The target was a PRD domain-containing protein from Enterobacterales, possibly just one domain of it, with this sequence: MAFIRTLLEGRNITPNAVQEQMLTSHVRAMAHRSLTGEPLPEVEESLFEEISADSLEMAKAVVEQFGNLPVEEAWLLSVHFEVAKDNL

The starting design was a 90-residue helical minibinder: SKKMKKRIKRIIRLTLIIVKQILRDLLTEAKSKNDPDLVKEVEAEIKIIEKEVEEIEEGLKEPDGDISGIITKLISLLDKLLKLIKLVQN

The site on the target was mostly helical. Its hydrophobic residues included V18, M22, L47, L76, V79 and V83, accompanied by acidic E38, E50, E82 and D86 and basic R28 and R33. All structures and outcomes here were computed rather than measured, so the binding effects may be mistaken.

The binder initially used helix 1 to set I11, L14, I17, I18 and I22 against the hydrophobic surface. Its R7, R10 and R13 paired with target D86, E82 and E50, respectively, and its D25 and E29 with target R33 and R28. On helix 3, binder L78, L81, L82, I85 and Q89 followed the target from V18 to R28. Each round edited the best design so far, called the template.

Round 1 tried R7Y+I85M, which ranked worse than the starting template. Binder Y7 could hydrogen bond to target D86 and lie against it, but a neutral phenol could not preserve arginine's salt bridge. On helix 3, M85 touched target Q21 where isoleucine had touched S25, and elsewhere binder I11 lost target V83. Either edit could have been responsible, and neither was kept.

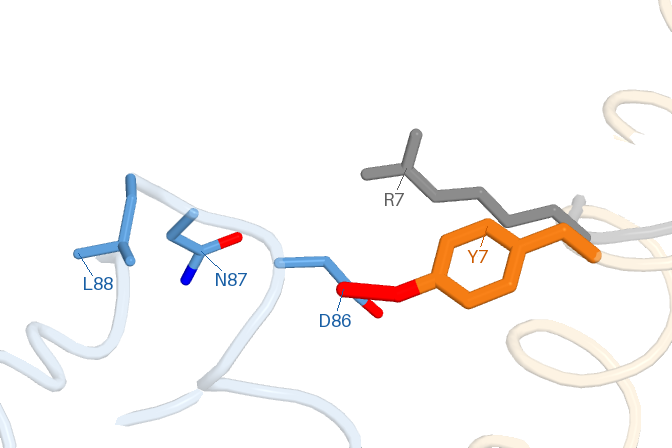
R7Y near target D86, N87 and L88, with the old side chain gray, the new one orange and target residues blue. The close-ups each come from a single predicted structure, whose polar contacts are dashed; the description keeps to bonds found in a majority of the models.

In round 2, L82R+Q89F was predicted to bind far worse. Arginine at binder position 82 retained target Q21 but gave up V18, a natural partner for leucine. Phenylalanine at 89 rested against target R28 but had no way to maintain the hydrogen bond to S25. The changes spread beyond helix 3: binder I11 and L14 lost target V83, and binder E29 lost its salt bridge. A new contact between binder I85 and target M22 apparently did not compensate.

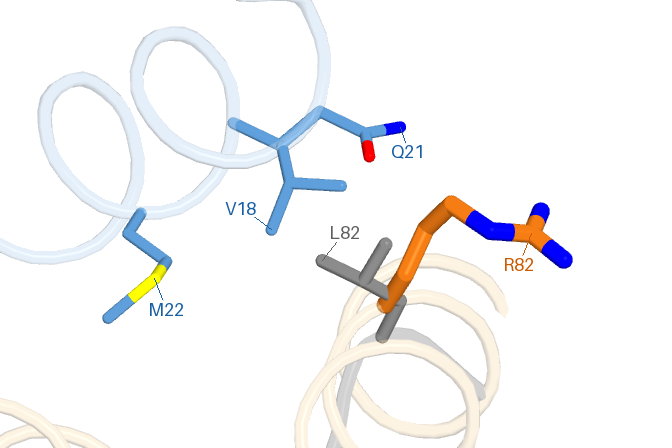
L82R beside target V18, Q21 and M22.

I22F+L81V, in round 3, also ranked far worse. Both binder positions still touched target M22, and the larger F22 reached target S25 as well. However, binder L14, L82 and Q89 lost their packing with target V83, V18 and R28, respectively. Enlarging one side chain while shrinking another around the same methionine may have changed how the two helices sat.

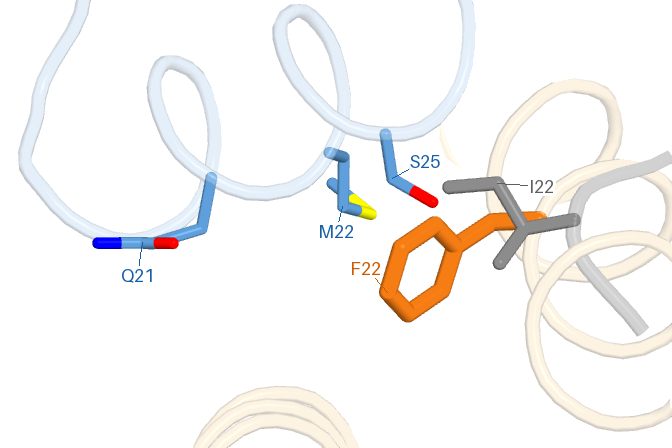
I22F with target Q21, M22 and S25.

Round 4 introduced S32R+E54K, which was predicted to bind better and became the template. Binder S32 had no steady partner, whereas the much longer arginine formed a salt bridge with target loop residue E38 and both packed against and hydrogen bonded to target H32. Position 54, on binder helix 2, made no lasting target contact before or after. The added reach of helix 1 was the likelier explanation, although the edits were not tested separately.

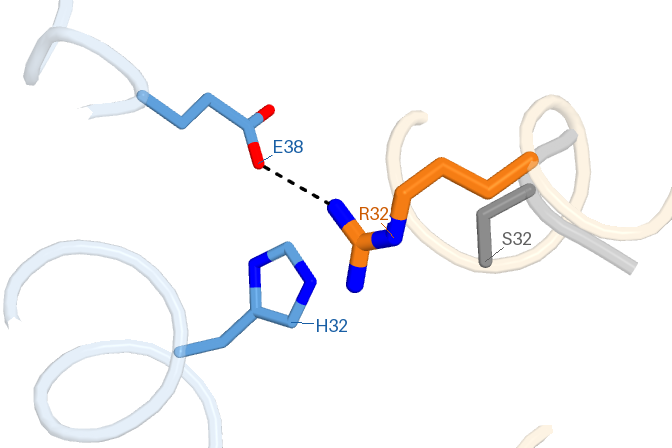
S32R alongside target H32 and E38.

Round 5 combined R10L+I11V+R13M+I22Q and ranked far worse than the new template. The variant could not be placed reliably on the target, so its contacts were unknown. In the template, binder R10 and R13 had engaged target E82 and E50, I11 had covered target V83 and D86, and I22 had met target M22. Removing positive charges while making hydrophobic residues smaller or more polar plausibly took away too much at once.

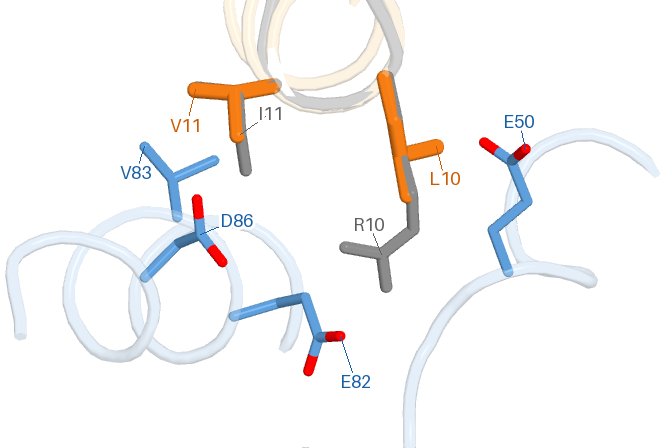
R10L and I11V, overlaid on the template's pose, with target E50, E82, V83 and D86.

The edits in round 6, I18V+I22K+R32H+Q89H, were expected to hurt binding greatly. Binder V18 kept isoleucine's partners, but K22 left target M22 to hydrogen bond with S25. The shorter histidine at binder position 32 only grazed target H32 and E38, giving up the salt bridge, and H89 moved its hydrogen bond from target S25 to R28. Binder I11 also exchanged target V83 for L88. The losses at 22 and 32 were reasonable suspects, though neither was isolated.

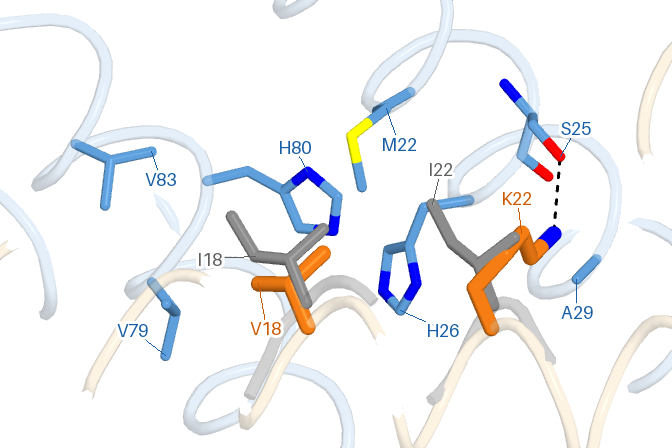
I18V and I22K among target M22, S25, H26, A29, V79, H80 and V83.

With I11T+Q89N, round 7 ranked about level with the template, which stayed in place. Binder T11 gave up target V83 but touched L88, and its hydroxyl offered a hydrogen bond to target D86 that isoleucine could not make. The shorter amide of binder N89 hydrogen bonded to target R28 instead of S25. Together these looked like an even trade.

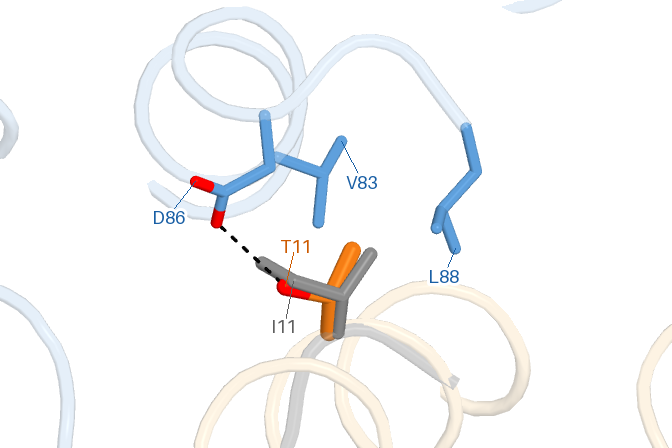
I11T next to target V83, D86 and L88.

Round 8, T15L+Q89E, made little difference to predicted binding and was not kept. Binder T15 had only brushed target V83, while leucine settled against target M22. Binder E89 preserved the hydrogen bond to target S25 and added a salt bridge with R28, though binder R7 stopped packing against target D86. Chemically sensible new contacts did not guarantee a better ranking.

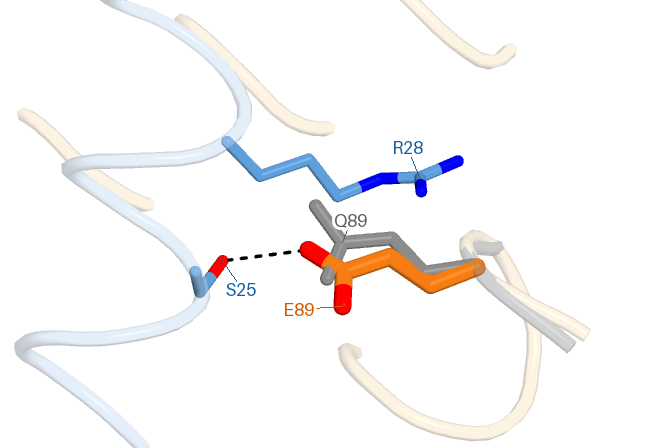
Q89E with target S25 and R28.

Predicted binding was much worse for L14V+I22M in round 9. Binder L14 had spanned target V79, E82 and V83, but valine, one carbon shorter, reached only V79. Methionine at binder position 22 retained the contact with the target's M22. Binder R7 and R10 lost packing with target D86 and E82, although R10 gained a salt bridge to target E50. The contacts pointed more toward reduced coverage at 14, without clearing the methionine.

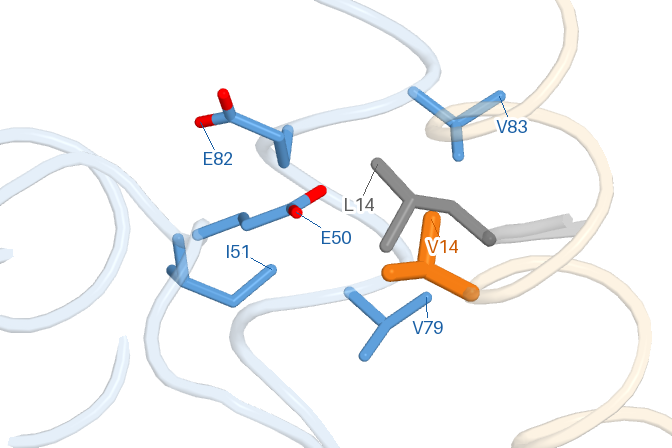
L14V among target E50, I51, V79, E82 and V83.

Round 10 tested R13L+L14V, and it too ranked far worse. Binder V14 again reached only target V79, while L13 lost the salt bridge to target E50 and found no replacement. Binder R10 also lost its hydrogen bond to the E50 backbone and its packing against E82. New contacts from binder R7 to target E82 and binder I18 to target L76 did not rescue it. Sharing L14V with the previous round strengthened the inference that leucine's reach mattered.

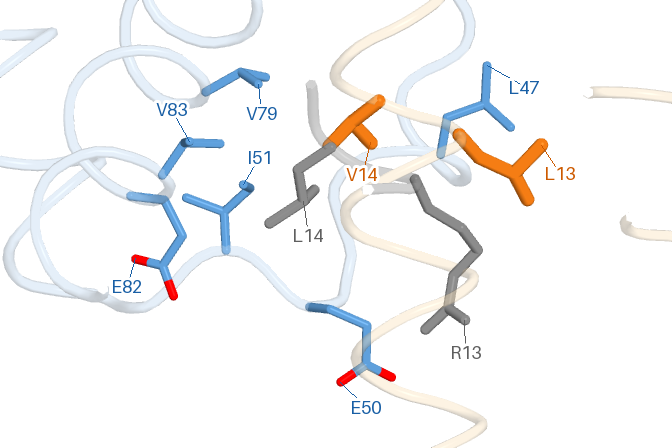
R13L and L14V with target L47, E50, I51, V79, E82 and V83.

In round 11, R10L+R13V+L14Y+Q89K was expected to hurt badly. No trustworthy bound arrangement emerged, leaving only the old contacts to reason from. The edits removed the binder arginines paired with target E82 and E50, put a bulky phenol where leucine had fitted against target V79 and V83, and placed a positive charge at a position facing target R28. Any of these could have contributed.

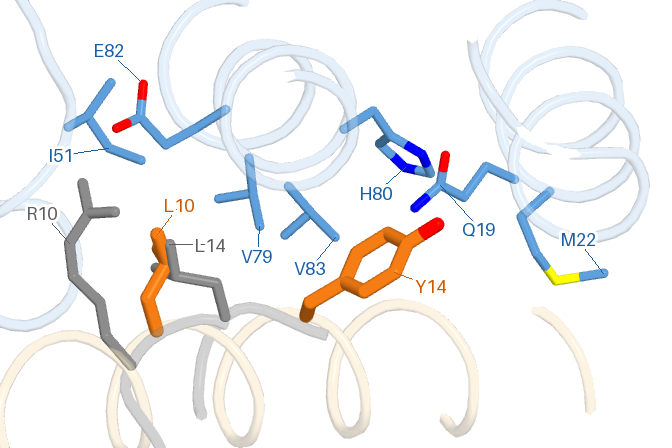
L14Y and R10L, superimposed on the template's pose, with target Q19, M22, I51, V79, H80, E82 and V83.

I22V+Q89E left the ranking essentially unchanged in round 12, and the template stood. The smaller binder V22 only skimmed target M22 and S25, while E89 again formed a salt bridge with target R28. Since Q89E had now appeared in two neutral pairs, position 22 might simply have tolerated a smaller branched side chain, although a loss and a gain could also have cancelled.

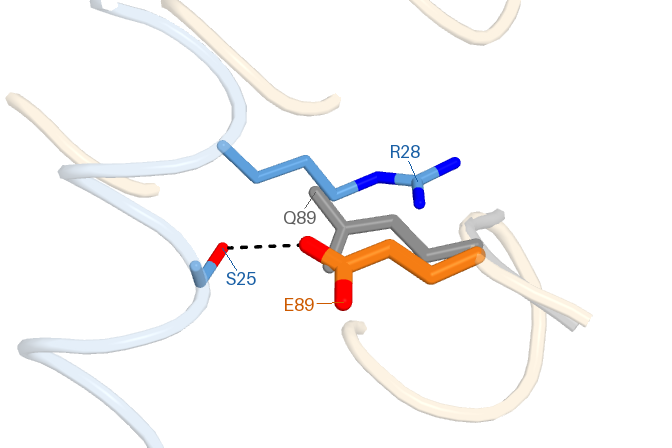
Q89E beside target S25 and R28.

Round 13 brought R7K+E29M, which was predicted to bind worse. Despite keeping the charge, binder K7 did not hold target D86, perhaps because lysine lacks arginine's broad hydrogen-bonding group. Binder M29 replaced the salt bridge to target R28 with a nonpolar contact to A29. Elsewhere, binder R10 picked up a salt bridge with target D86, and binder I11 lost target V83. Both edits broke charge pairs, so the cost could not be assigned to just one.

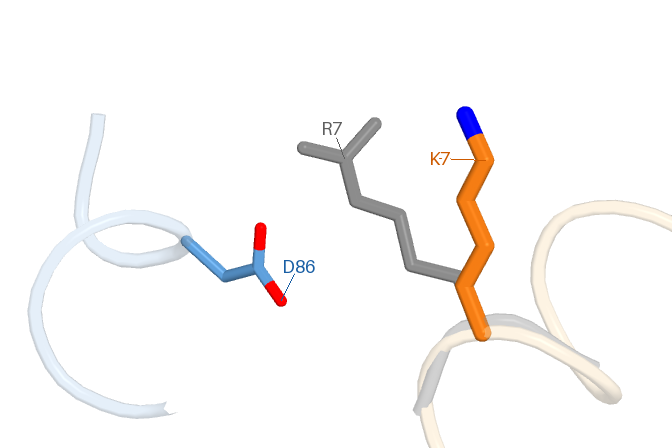
R7K near target D86.

In round 14, I11T+K33S+L82I+Q89N ranked better, and all four edits joined the template. Binder T11 hydrogen bonded to target D86 and touched L88, this time without giving up V83. Binder N89 again hydrogen bonded to target R28, I82 kept leucine's contacts with target V18 and Q21, and position 33 had no steady partner either way. Binder I18 gained target V83, while R7 lost packing against target D86. Because I11T+Q89N alone had been neutral, K33S, L82I or their combination with that pair presumably mattered, but their own contacts did not show how.

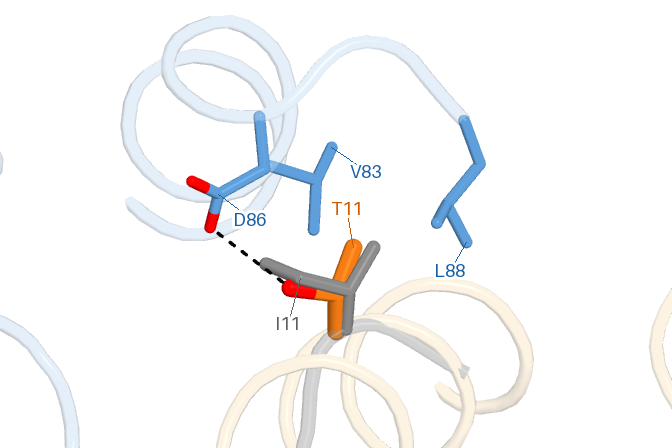
I11T with target V83, D86 and L88.

Round 15, R10E+I17S+L26E+I82H, was predicted to bind far worse than that template. Its placement was too uncertain to read contacts from. Binder E10 put a negative charge where arginine had met target E50 and E82, making repulsion likely. The other edits put polar side chains where binder I17 had met target L47, I82 had met target V18 and Q21, and L26 had lightly touched target S25. Their individual costs could not be separated.

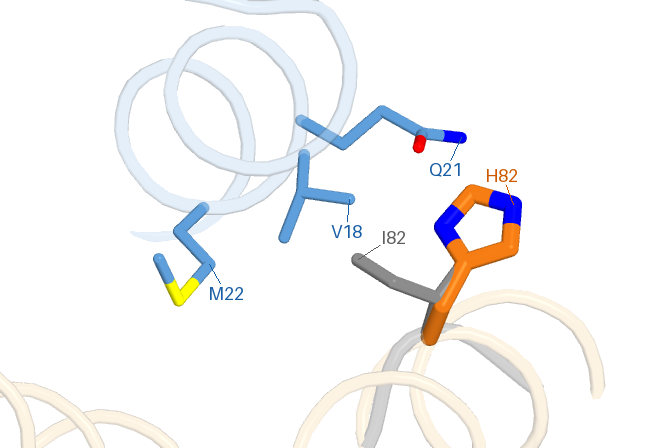
I82H, laid over the template's pose, with target V18, Q21 and M22.

I18T+T28K, in round 16, was expected to help and was carried forward. Binder T28 had scarcely reached target E38, whereas lysine had the length and charge to form a salt bridge, joining binder R32 at that loop. Binder T18 retained target V79 and H80 but let go of M22 and V83. The new charge pair may have outweighed the reduced packing, or threonine may have suited the neighbouring histidine, but neither edit was tried alone.

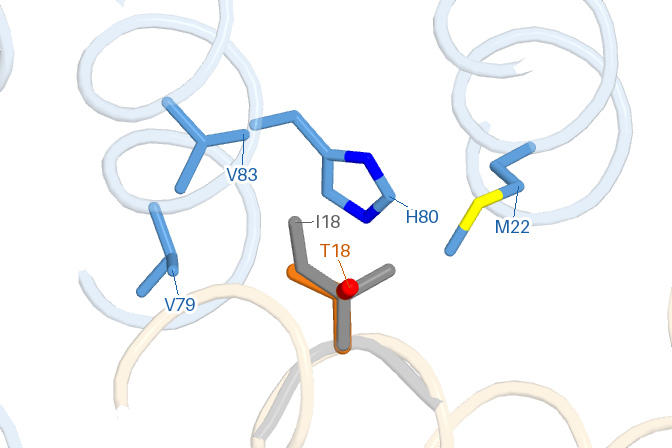
I18T among target M22, V79, H80 and V83.

That made I11T+I18T+T28K+S32R+K33S+E54K+L82I+Q89N the best design overall. It ranked far better than the start and had a confidently predicted interface. Its sequence was: SKKMKKRIKRTIRLTLITVKQILRDLLKEAKRSNDPDLVKEVEAEIKIIEKEVKEIEEGLKEPDGDISGIITKLISLLDKLIKLIKLVNN

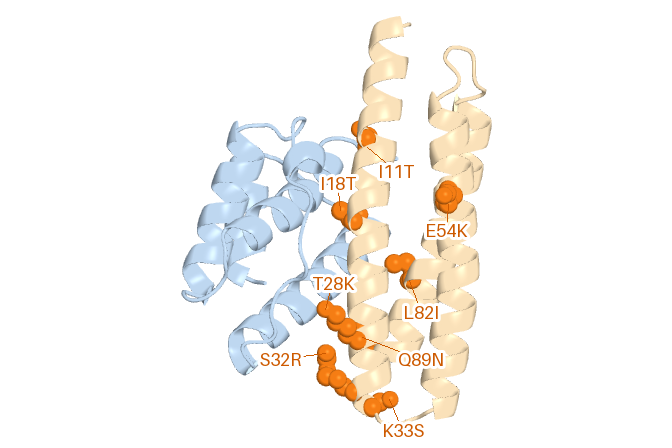
The final complex, with the target pale blue, the binder pale orange and side chains that differ from the start shown as orange spheres.

For this target, the predictions favored a long helix 1 with a hydrophobic middle and well-matched charges on either side. Binder L14 covered target I51, V79 and V83, supported by binder I17 on target L47 and binder I22 on target M22. At one end, arginines at 7, 10 and 13 met target D86, E82 and E50. Toward the other, acidic residues at 25 and 29 met target R33 and R28, and long basic side chains at 28 and 32 reached target E38. Threonine was accommodated at 11 and 18. On helix 3, the favored designs kept aliphatic residues at 78, 81, 82 and 85 along target V18 to S25, with a hydrogen-bonding glutamine, asparagine or glutamate tolerated at 89.

The predictions disfavored designs that replaced the binder arginines at 7, 10 or 13, swapped L14 for valine or tyrosine, put larger or polar residues at 22, or made 82 polar. Those edits always came with others, so each is a warning drawn from combinations rather than a demonstrated effect of one residue.